Client: The target is the DUF4180 domain-containing protein from Labedella, and the binder is a minibinder of 77 residues.
Target sequence: MESITYGENTVLLVDELGGALSTPDDATTLLEAAFSEHATVVAVPVGRFDPLFFDLSTGFAGEFLQKFVTYRIAIAIVGDISETIAGSAALSAFVVESNRGAHVWFVPDVSAIESLVGRLDPR
Starting binder sequence: SEEEELRRFIYEALRAMLSDDESERFQGLNNIVRYFDDIGAEKVLRVIEALERIVEDPDVRRALRRLKRIVRDAERQ

Co-folded model of the target and the binder:
């Protein structure tokens, strides 16, 4: 798992290829890796998620992402989701409102994270 | 009634989204978006507009207007 650094913030980069992220235990595994590497952000390519992640009625996204909020490690979901959110008021609201916060971000690419790390608490 | 229950549900979720605690804000967001597709954007918009007419808290009113804009923009696609 590779990383990049923006000032005092280390971003863990989850590989594009790998098993589908589909359970809250998968979130715990990522958080453990972040703590081990002293990362403040975990960047996850959107394709790594089980497709049901974007069906918000399942509660999967909420439960998965809530762990990051709880442990104050940011998660950046990286990729173009414009077609996925088109025509979905629920997903559009989720993305827009999440992006207003400090720990759950939907971004088009990893470089967008640089402008967001200022929202994180000083260590 | 069902509409009164939905108004209360949306109001409580928006109140949570205004919390000083980010975990509570995220839970409020999760609560409201889980049901948007089931109840339909038009019904959500009607309830938001009804709440705008009766809610006096300016922070809640701003949140209602923000959510309304997001839902309307999603409908235009």
């Amino acid at each position: 798992m590779e990383s990049i650094t923006y000032g005092e913030n280390t971003v863990l980069l989850v590989d594009e290829l790998g098993g589908a992220l589909s359970t809250p235990d998968d979130a715990t595994t990522l958080l453990e890796a972040a703590f081990s590497e002293h990362a403040t952000v975990v960047a996850v390519p959107v394709g790594r998620f089980d497709p049901l992640f974007f069906d918000l009625s399942t509660g999967f996204a909420g439960e998965f992402l809530q762990k990051f909020v709880t442990y104050r490690i940011a998660i950046a979901i990286v990729g173009d989701i414009s077609e996925t959110i088109a025509g979905s008021a629920a997903l559009s609201a989720f993305v827009v409102e999440s992006n207003r916060g400090a720990h759950v971000w939907f971004v088009p690419d990893v470089s967008a994270i640089e402008s967001l790390v200022g929202r994180l608490d000083p260590r | 009634s069902e509409e009164e229950e939905l108004r209360r549900f949306i109001y409580e979720a928006l109140r949570a989204m205004l919390s000083d605690d980010e975990s509570e804000r995220f839970q409020g967001l999760n609560n409201i978006v889980r049901y948007f597709d089931d109840i339909g954007a038009e019904k959500v918009l009607r309830v938001i507009e009804a709440l705008e007419r009766i809610v006096e808290d300016p922070d809640v009113r701003r949140a209602l207007r923000r959510l309304k804009r997001i839902v309307r923009d999603a409908e235009r696609q």
Every judgment about binding here comes from a computed score on a modelled interface; neither the structures nor the outcomes are measured. The first variant is E22A/I70V/Q77N, with swaps in helix 2, in helix 4 and at the C-terminal end of the binder. How does it fare against the starting design?

Consultant: It is computed to be unfavorable, so the starting design remains the best design so far. Binder E22 touches target V69, A102 and H103 and hydrogen-bonds to H103 and to the backbone of A102 and H103; A22 keeps only a contact with H103. V70 still meets A93 and V96 but loses S92 and E97, and N77 only grazes A86. The lost hydrogen bonds at position 22 may matter, but three swaps came together, so none can be blamed alone.

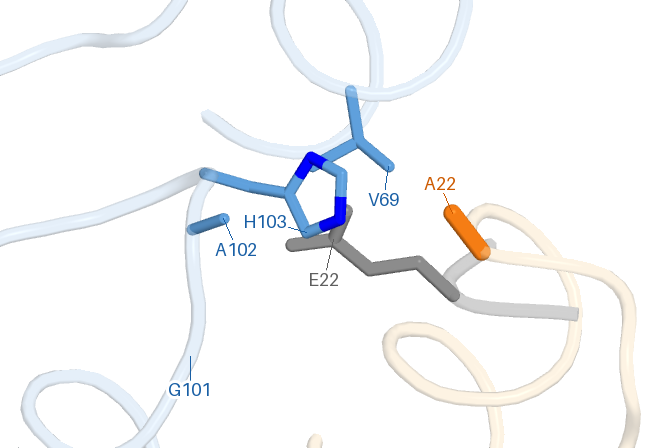
Close-up of E22A, with the old side chain in gray, the new one in orange and target residues V69, G101, A102 and H103 in blue. In every panel, a dashed line is a polar contact in that particular model; the text counts only contacts that most of the models share.

Client: What about S23Q/F26T/R34Q, three swaps along helix 2 of the binder?

Consultant: This variant is computed to be strongly unfavorable, and none of it is kept. In the best design so far, S23 hydrogen-bonds to target Q66, partly through its own backbone, while F26 sits against L65, Q66, V69, F94 and V104. R34 only skims L56, S57 and G59. The model finds no reliable placement for the variant, so its new contacts can't be read. Threonine is smaller than phenylalanine and not aromatic, which probably costs greasy contact, though the swaps aren't separated.

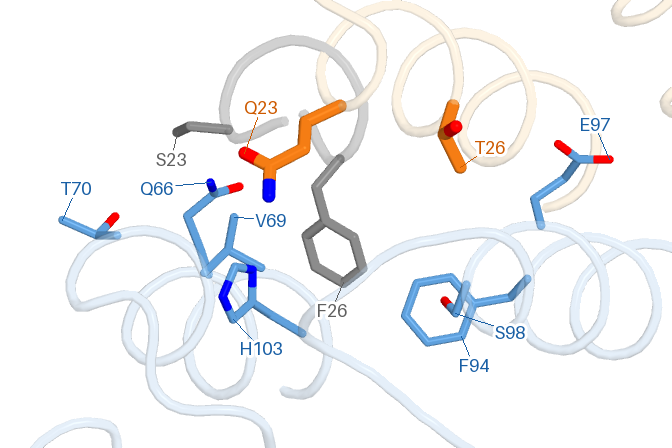
Close-up of F26T and S23Q, with the variant laid onto the earlier design's pose, near target residues Q66, V69, T70 and F94.

Client: Then E22G/F36H/A74N: two swaps in helix 2 and one in helix 4.

Consultant: Strongly unfavorable, by the computed ranking, so the starting residues stay. E22 brings its hydrogen bonds around target A102 and H103, F36 rests on A89 and A90, and A74 also touches A89. The variant's pose is too uncertain to show what replaces them. Glycine has no side chain to offer H103, and histidine and asparagine put polar groups beside alanines; any of these may contribute.

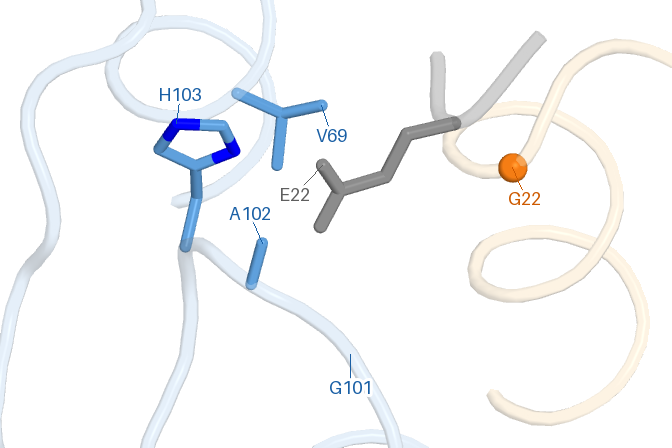
Close-up of E22G, with the variant laid onto the earlier design's pose, near target residues V69, G101, A102 and H103.

Client: Next is A41Y/A74S/Q77R, with swaps in helix 3, in helix 4 and at the C-terminal end.

Consultant: The trio is computed to be unfavorable, and the best design so far is unchanged. A41 merely brushes target A89, and the larger Y41 finds no lasting contact with the target. S74 holds on to A89 just as A74 does. Q77 touches A86, whereas R77 has no steady partner. These small changes don't clearly explain the drop.

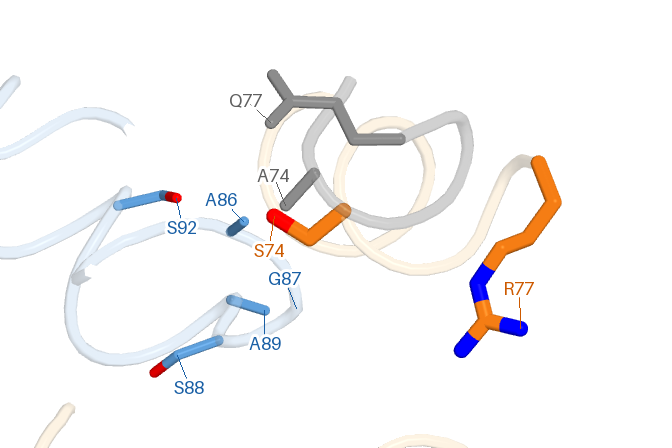
Close-up of A74S and Q77R near target residues A86, G87, S88, A89 and S92.

Client: How does L29K/D37N/R66L do? The first two swaps are in helix 2, the third in helix 4.

Consultant: It is computed to be strongly unfavorable and is dropped. L29 lies against target F94 and E97, D37 has only a slight contact with A90, and R66 forms a salt bridge with E97 while sitting close to the like-charged R100. No trustworthy pose emerges for the variant. Removing the positive charge at R66 gives up its pairing with E97, a plausible cost, but L29K and D37N are present too.

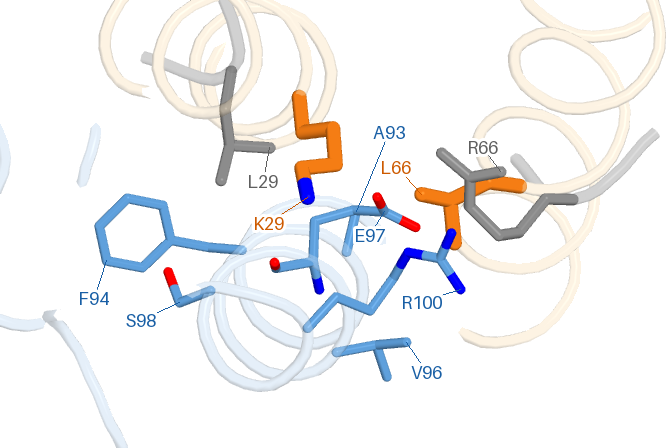
Close-up of R66L and L29K, with the variant laid onto the earlier design's pose, near target residues A93, F94, V96, E97 and R100.

Client: And F26L/L29A/Q77R, which trims two side chains in helix 2 and puts a charge at the C-terminal end?

Consultant: Again the prediction is strongly unfavorable, and the best design so far keeps all three original residues. F26 spans target L65, Q66, V69, F94 and V104; L29 covers F94 and E97; Q77 touches A86. With the variant's placement unsettled, it isn't clear which of these contacts survive. Both helix 2 swaps reduce hydrophobic bulk, which may weaken the grip on this greasy surface.

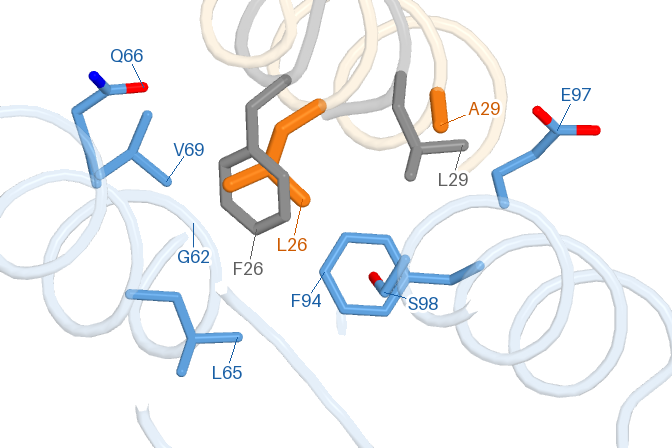
Close-up of F26L and L29A near target residues G62, L65, Q66, V69, F94 and E97.

Client: Consider E22L/I70A/Q77M, with swaps in helix 2, in helix 4 and at the C-terminal end.

Consultant: That variant is computed to be strongly unfavorable, so nothing carries over. It removes E22, with its hydrogen bonds to target H103 and to the backbone of A102 and H103, and I70, which touches S92, A93, V96 and E97. Q77's contact with A86 is also at stake, but the model doesn't settle on new positions. Leucine can't form side-chain hydrogen bonds, a likely handicap at position 22, though the shares of the three swaps remain unknown.

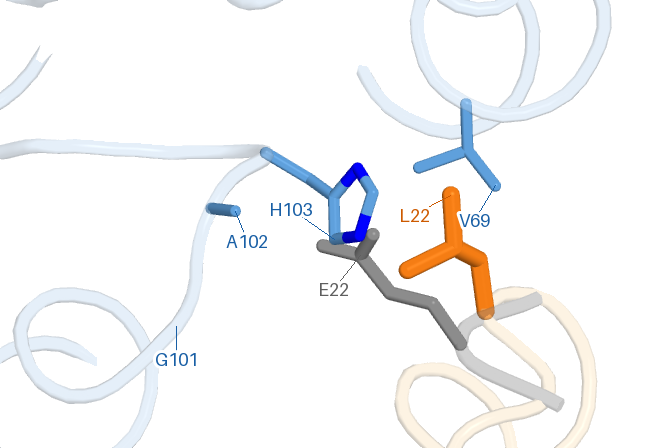
Close-up of E22L near target residues V69, G101, A102 and H103.

Client: What happens with S23D/R66L/L67M, one swap in helix 2 and two in helix 4?

Consultant: It is computed to be strongly unfavorable, and the best design so far stands. D23 touches target V69 but loses S23's hydrogen bonds to Q66. L66 only grazes E97 and gives up the salt bridge R66 makes there. Position 67 goes from a faint touch on A93 to nothing steady. Elsewhere, M17 loses E97, F36 loses A89 and I70 loses S92. The missing charge pair at E97 may be part of the cost, but the swaps aren't isolated.

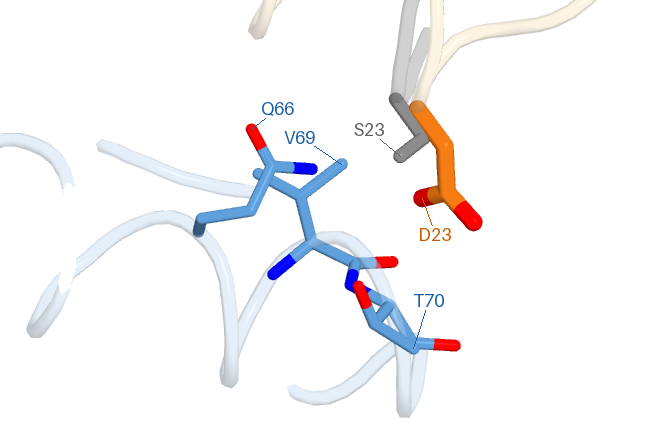
Close-up of S23D near target residues Q66, V69 and T70.

Client: Now F36M/D37E/D57G, with two neighbors in helix 2 and a loop residue.

Consultant: This one is computed to be neutral, about level with the best design so far, and it isn't carried forward. M36 keeps F36's contacts with target A89 and A90. E37 reaches L56, S57 and A90 and hydrogen-bonds to S88, but its negative charge lies near D55. Position 57 has no steady target contact either way. M17 and R66 lose contact with E97, and V33 loses A90, so gains and losses may roughly cancel.

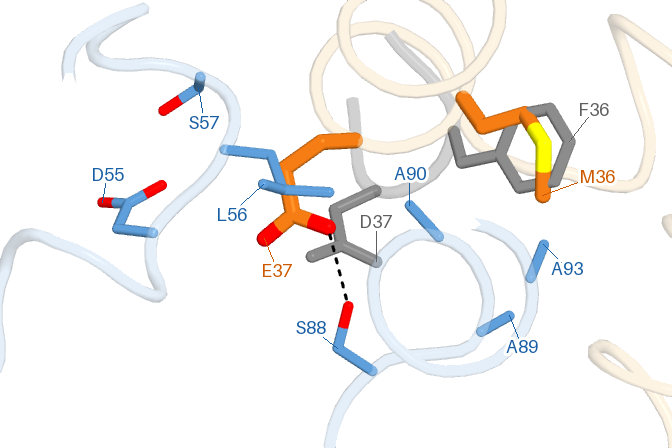
Close-up of D37E and F36M near target residues D55, L56, S57, S88, A89 and A90.

Client: V33A is a single swap in the middle of helix 2. How does it compare?

Consultant: It is computed to be unfavorable, and V33 stays. Valine touches target L56, A90 and F94; alanine keeps only F94. N30 gains a hydrogen bond to Q66, while E22 loses its contact with A102 and I70 loses S92. Since nothing else is swapped, the cost belongs to V33A, and the likely reason is that the smaller side chain covers less of the hydrophobic surface.

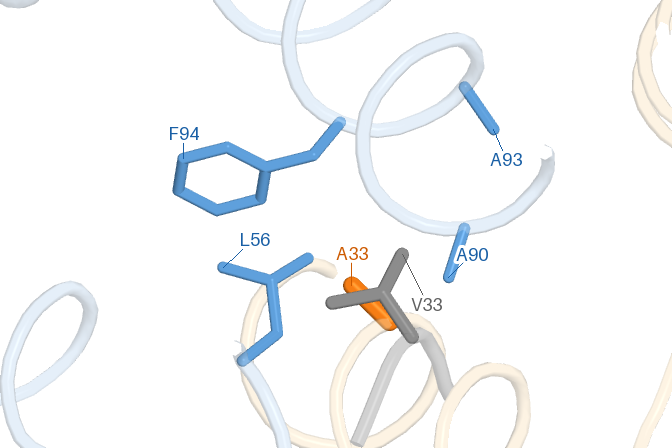
Close-up of V33A near target residues L56, A90, A93 and F94.

Client: And E22R alone, also in helix 2?

Consultant: Strongly unfavorable, according to the computed ranking, so E22 remains. The glutamate touches target V69, A102 and H103 and hydrogen-bonds around the last two. The arginine variant has no dependable pose, so its contacts are unknown. This time the loss traces to position 22 by itself. Arginine reverses the charge there, and it probably can't stand in for the acid beside H103.

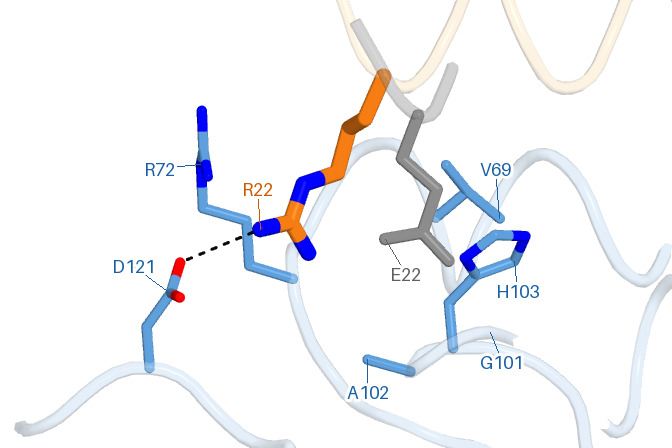
Close-up of E22R near target residues V69, R72, G101, A102, H103 and D121.

Client: I70A changes one residue in helix 4. What is its outcome?

Consultant: Alone, it is computed to be unfavorable, and I70 is retained. Isoleucine meets target S92, A93, V96 and E97, whereas alanine reaches only A93. D37 gains a contact with S57, but E22 loses A102 and V33 loses A90. The shorter side chain probably leaves part of this hydrophobic patch uncovered.

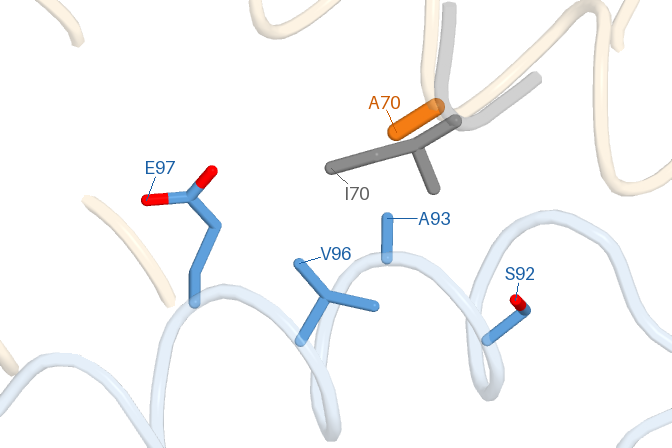
Close-up of I70A near target residues S92, A93, V96 and E97.

Client: How about S23Q/V33Y/R34H, three swaps in helix 2?

Consultant: It is computed to be strongly unfavorable, so all three are dropped. There are new contacts: Q23 touches and hydrogen-bonds to target T70, Y33 reaches A93 and E97 as well as F94, and H34 touches S57 and hydrogen-bonds to the backbone of L56. D37 also gains L56 and A90. But S23's hydrogen bonds to Q66 go, V33's contacts with L56 and A90 go, and E22 loses its contact with A102 and its hydrogen bonds to the backbone of A102 and H103. Losing those polar contacts may outweigh the gains.

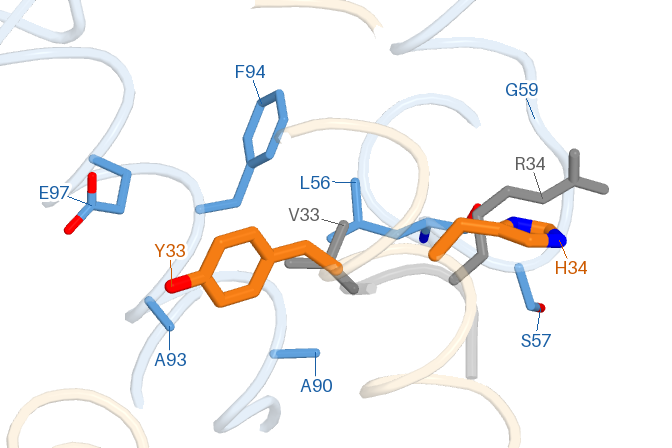
Close-up of V33Y and R34H near target residues L56, S57, G59, A90, A93, F94 and E97.

Client: Take F36M by itself, near the end of helix 2.

Consultant: It is computed to be favorable, so F36M is carried forward and defines the best design so far. Both phenylalanine and methionine touch target A89 and A90, so contacts at position 36 don't explain the gain. Elsewhere, N30 gains a hydrogen bond to Q66, V33 gains contact with A93, and D37 hydrogen-bonds to the backbone of L56. Methionine stays hydrophobic but is more flexible, which may let its neighbors settle better.

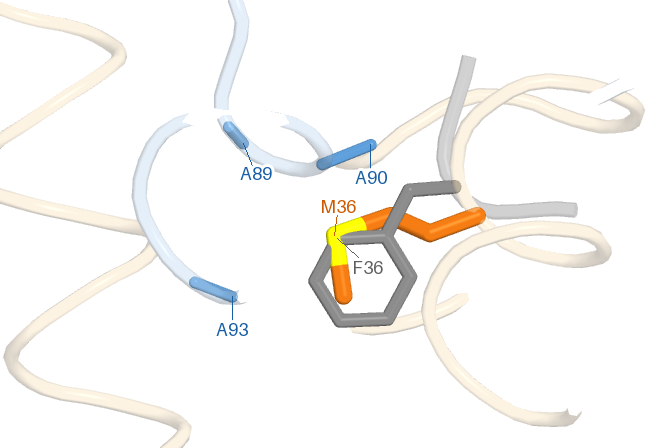
Close-up of F36M near target residues A89, A90 and A93.

Client: With F36M in place, what does N30F/D37E/D73Y do? Two swaps are in helix 2 and one is in helix 4.

Consultant: The variant is computed to be strongly favorable, and all three swaps join F36M in the best design so far. N30 touches target G62 and hydrogen-bonds to Q66; F30 instead covers L56, A61, G62 and F94. E37 gives up D37's hydrogen bonds to the backbone of L56 and S57 but gains one to S88, still near the like-charged D55. D73 has no steady target contact, while Y73 hydrogen-bonds to S92 and touches S92, A93 and V96. Some contacts of M17 and E22 are lost. Two added aromatic side chains probably widen the hydrophobic contact, but the swaps' shares aren't separated.

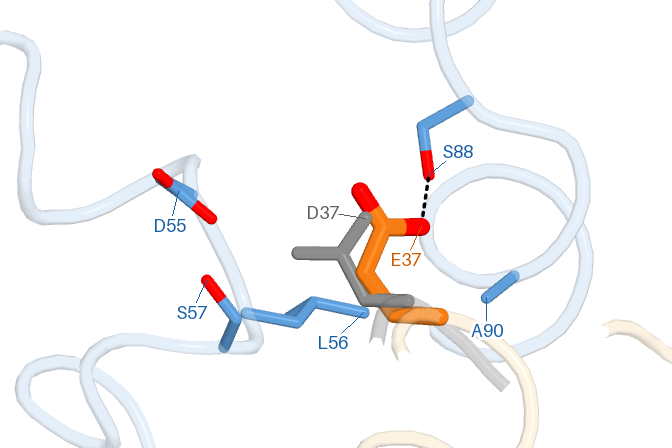
Close-up of D37E near target residues D55, L56, S57, S88 and A90.

Client: Q27N is a single swap in helix 2. Does it matter?

Consultant: It is computed to be neutral, and Q27 stays in the best design so far. Both glutamine and asparagine have only a marginal contact with target Q66. R69, in helix 4, gains a salt bridge with E97, yet the predicted outcome doesn't shift. The two side chains are both polar and uncharged, which fits the lack of change.

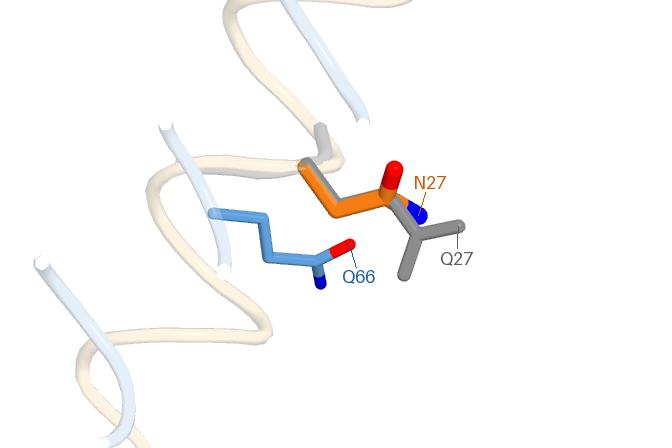
Close-up of Q27N near target residue Q66.

Client: What of F26T/R34V/A74L, two swaps in helix 2 and one in helix 4?

Consultant: It is computed to be strongly unfavorable, and the original three are kept. F26 now touches target G62, L65, Q66, V69 and F94, R34 touches S57 and hydrogen-bonds to its backbone, and A74 rests on A89. The variant has no clear predicted placement. Losing the aromatic ring at F26 is a plausible cost, and valine can't make R34's hydrogen bond, but the damage can't be divided among the swaps.

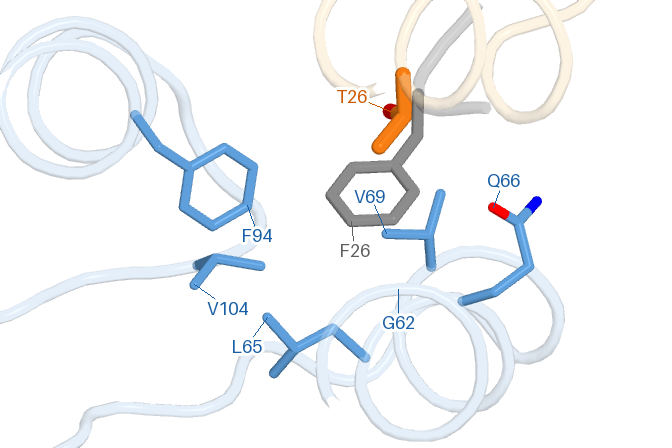
Close-up of F26T near target residues G62, L65, Q66, V69, F94 and V104.

Client: And L64A, a single swap in helix 4?

Consultant: It is computed to be unfavorable, so L64 stays. Neither side chain has steady contact with the target. E22 gains a hydrogen bond to H103, L29 touches F94 and F30 reaches G59, but S23 loses side-chain hydrogen bonds to Q66 and T70, and Y73 loses its bond to S92. The cause isn't visible at position 64 itself; the larger leucine may help support the binder's own fold.

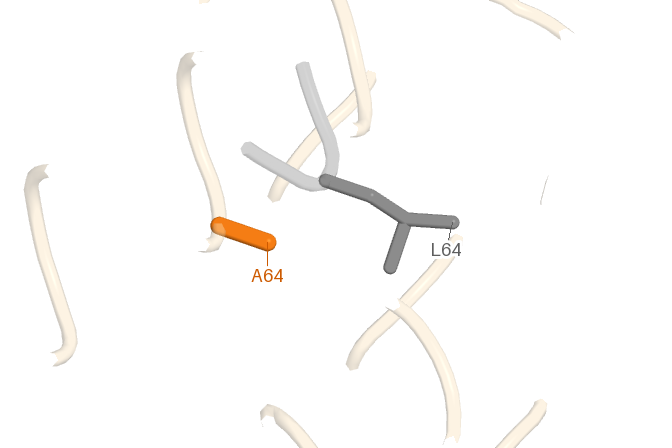
Close-up of L64A, where no target residue is close enough to be drawn.

Client: Which design comes out on top overall?

Consultant: The one carrying F36M and N30F/D37E/D73Y, computed to be far more favorable than the starting design.
Final binder sequence: SEEEELRRFIYEALRAMLSDDESERFQGLFNIVRYMEDIGAEKVLRVIEALERIVEDPDVRRALRRLKRIVRYAERQ

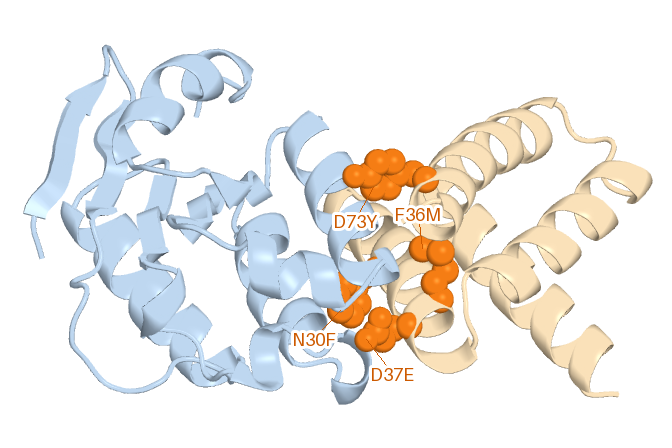
The whole final complex, with the target in pale blue, the binder in pale orange and the side chains that differ from the start as orange spheres.

Client: So what does this target want from a binder?

Consultant: The predictions favor a mostly hydrophobic face on helices 2 and 4, edged with a few well-placed polar groups. In helix 2, F26 and F30 cover the target around G62 and F94, with V33 and L29 alongside. V33 should keep its bulk, since alanine alone is unfavorable. Keeping F26 aromatic looks prudent, though its replacements were always tried in company. Methionine suits position 36 beside A89 and A90, and that swap is favorable alone.

In helix 4, I70 should stay larger than alanine, and Y73 adds contact with S92, A93 and V96. The gains from F30, E37 and Y73 are known only as a group.

Among the polar positions, E22 has the clearest case: arginine alone is strongly unfavorable, and alanine, glycine and leucine all appear in losing variants. S23 by Q66 and T70, R34 by S57 and R66 by E97 are also best left alone, with less certainty because their swaps were never isolated.

What to avoid, then, is trimming the hydrophobic side chains, replacing the acid at position 22 or removing the positive charge facing E97. Nor is a residue free to change just because it misses the target, as L64 shows.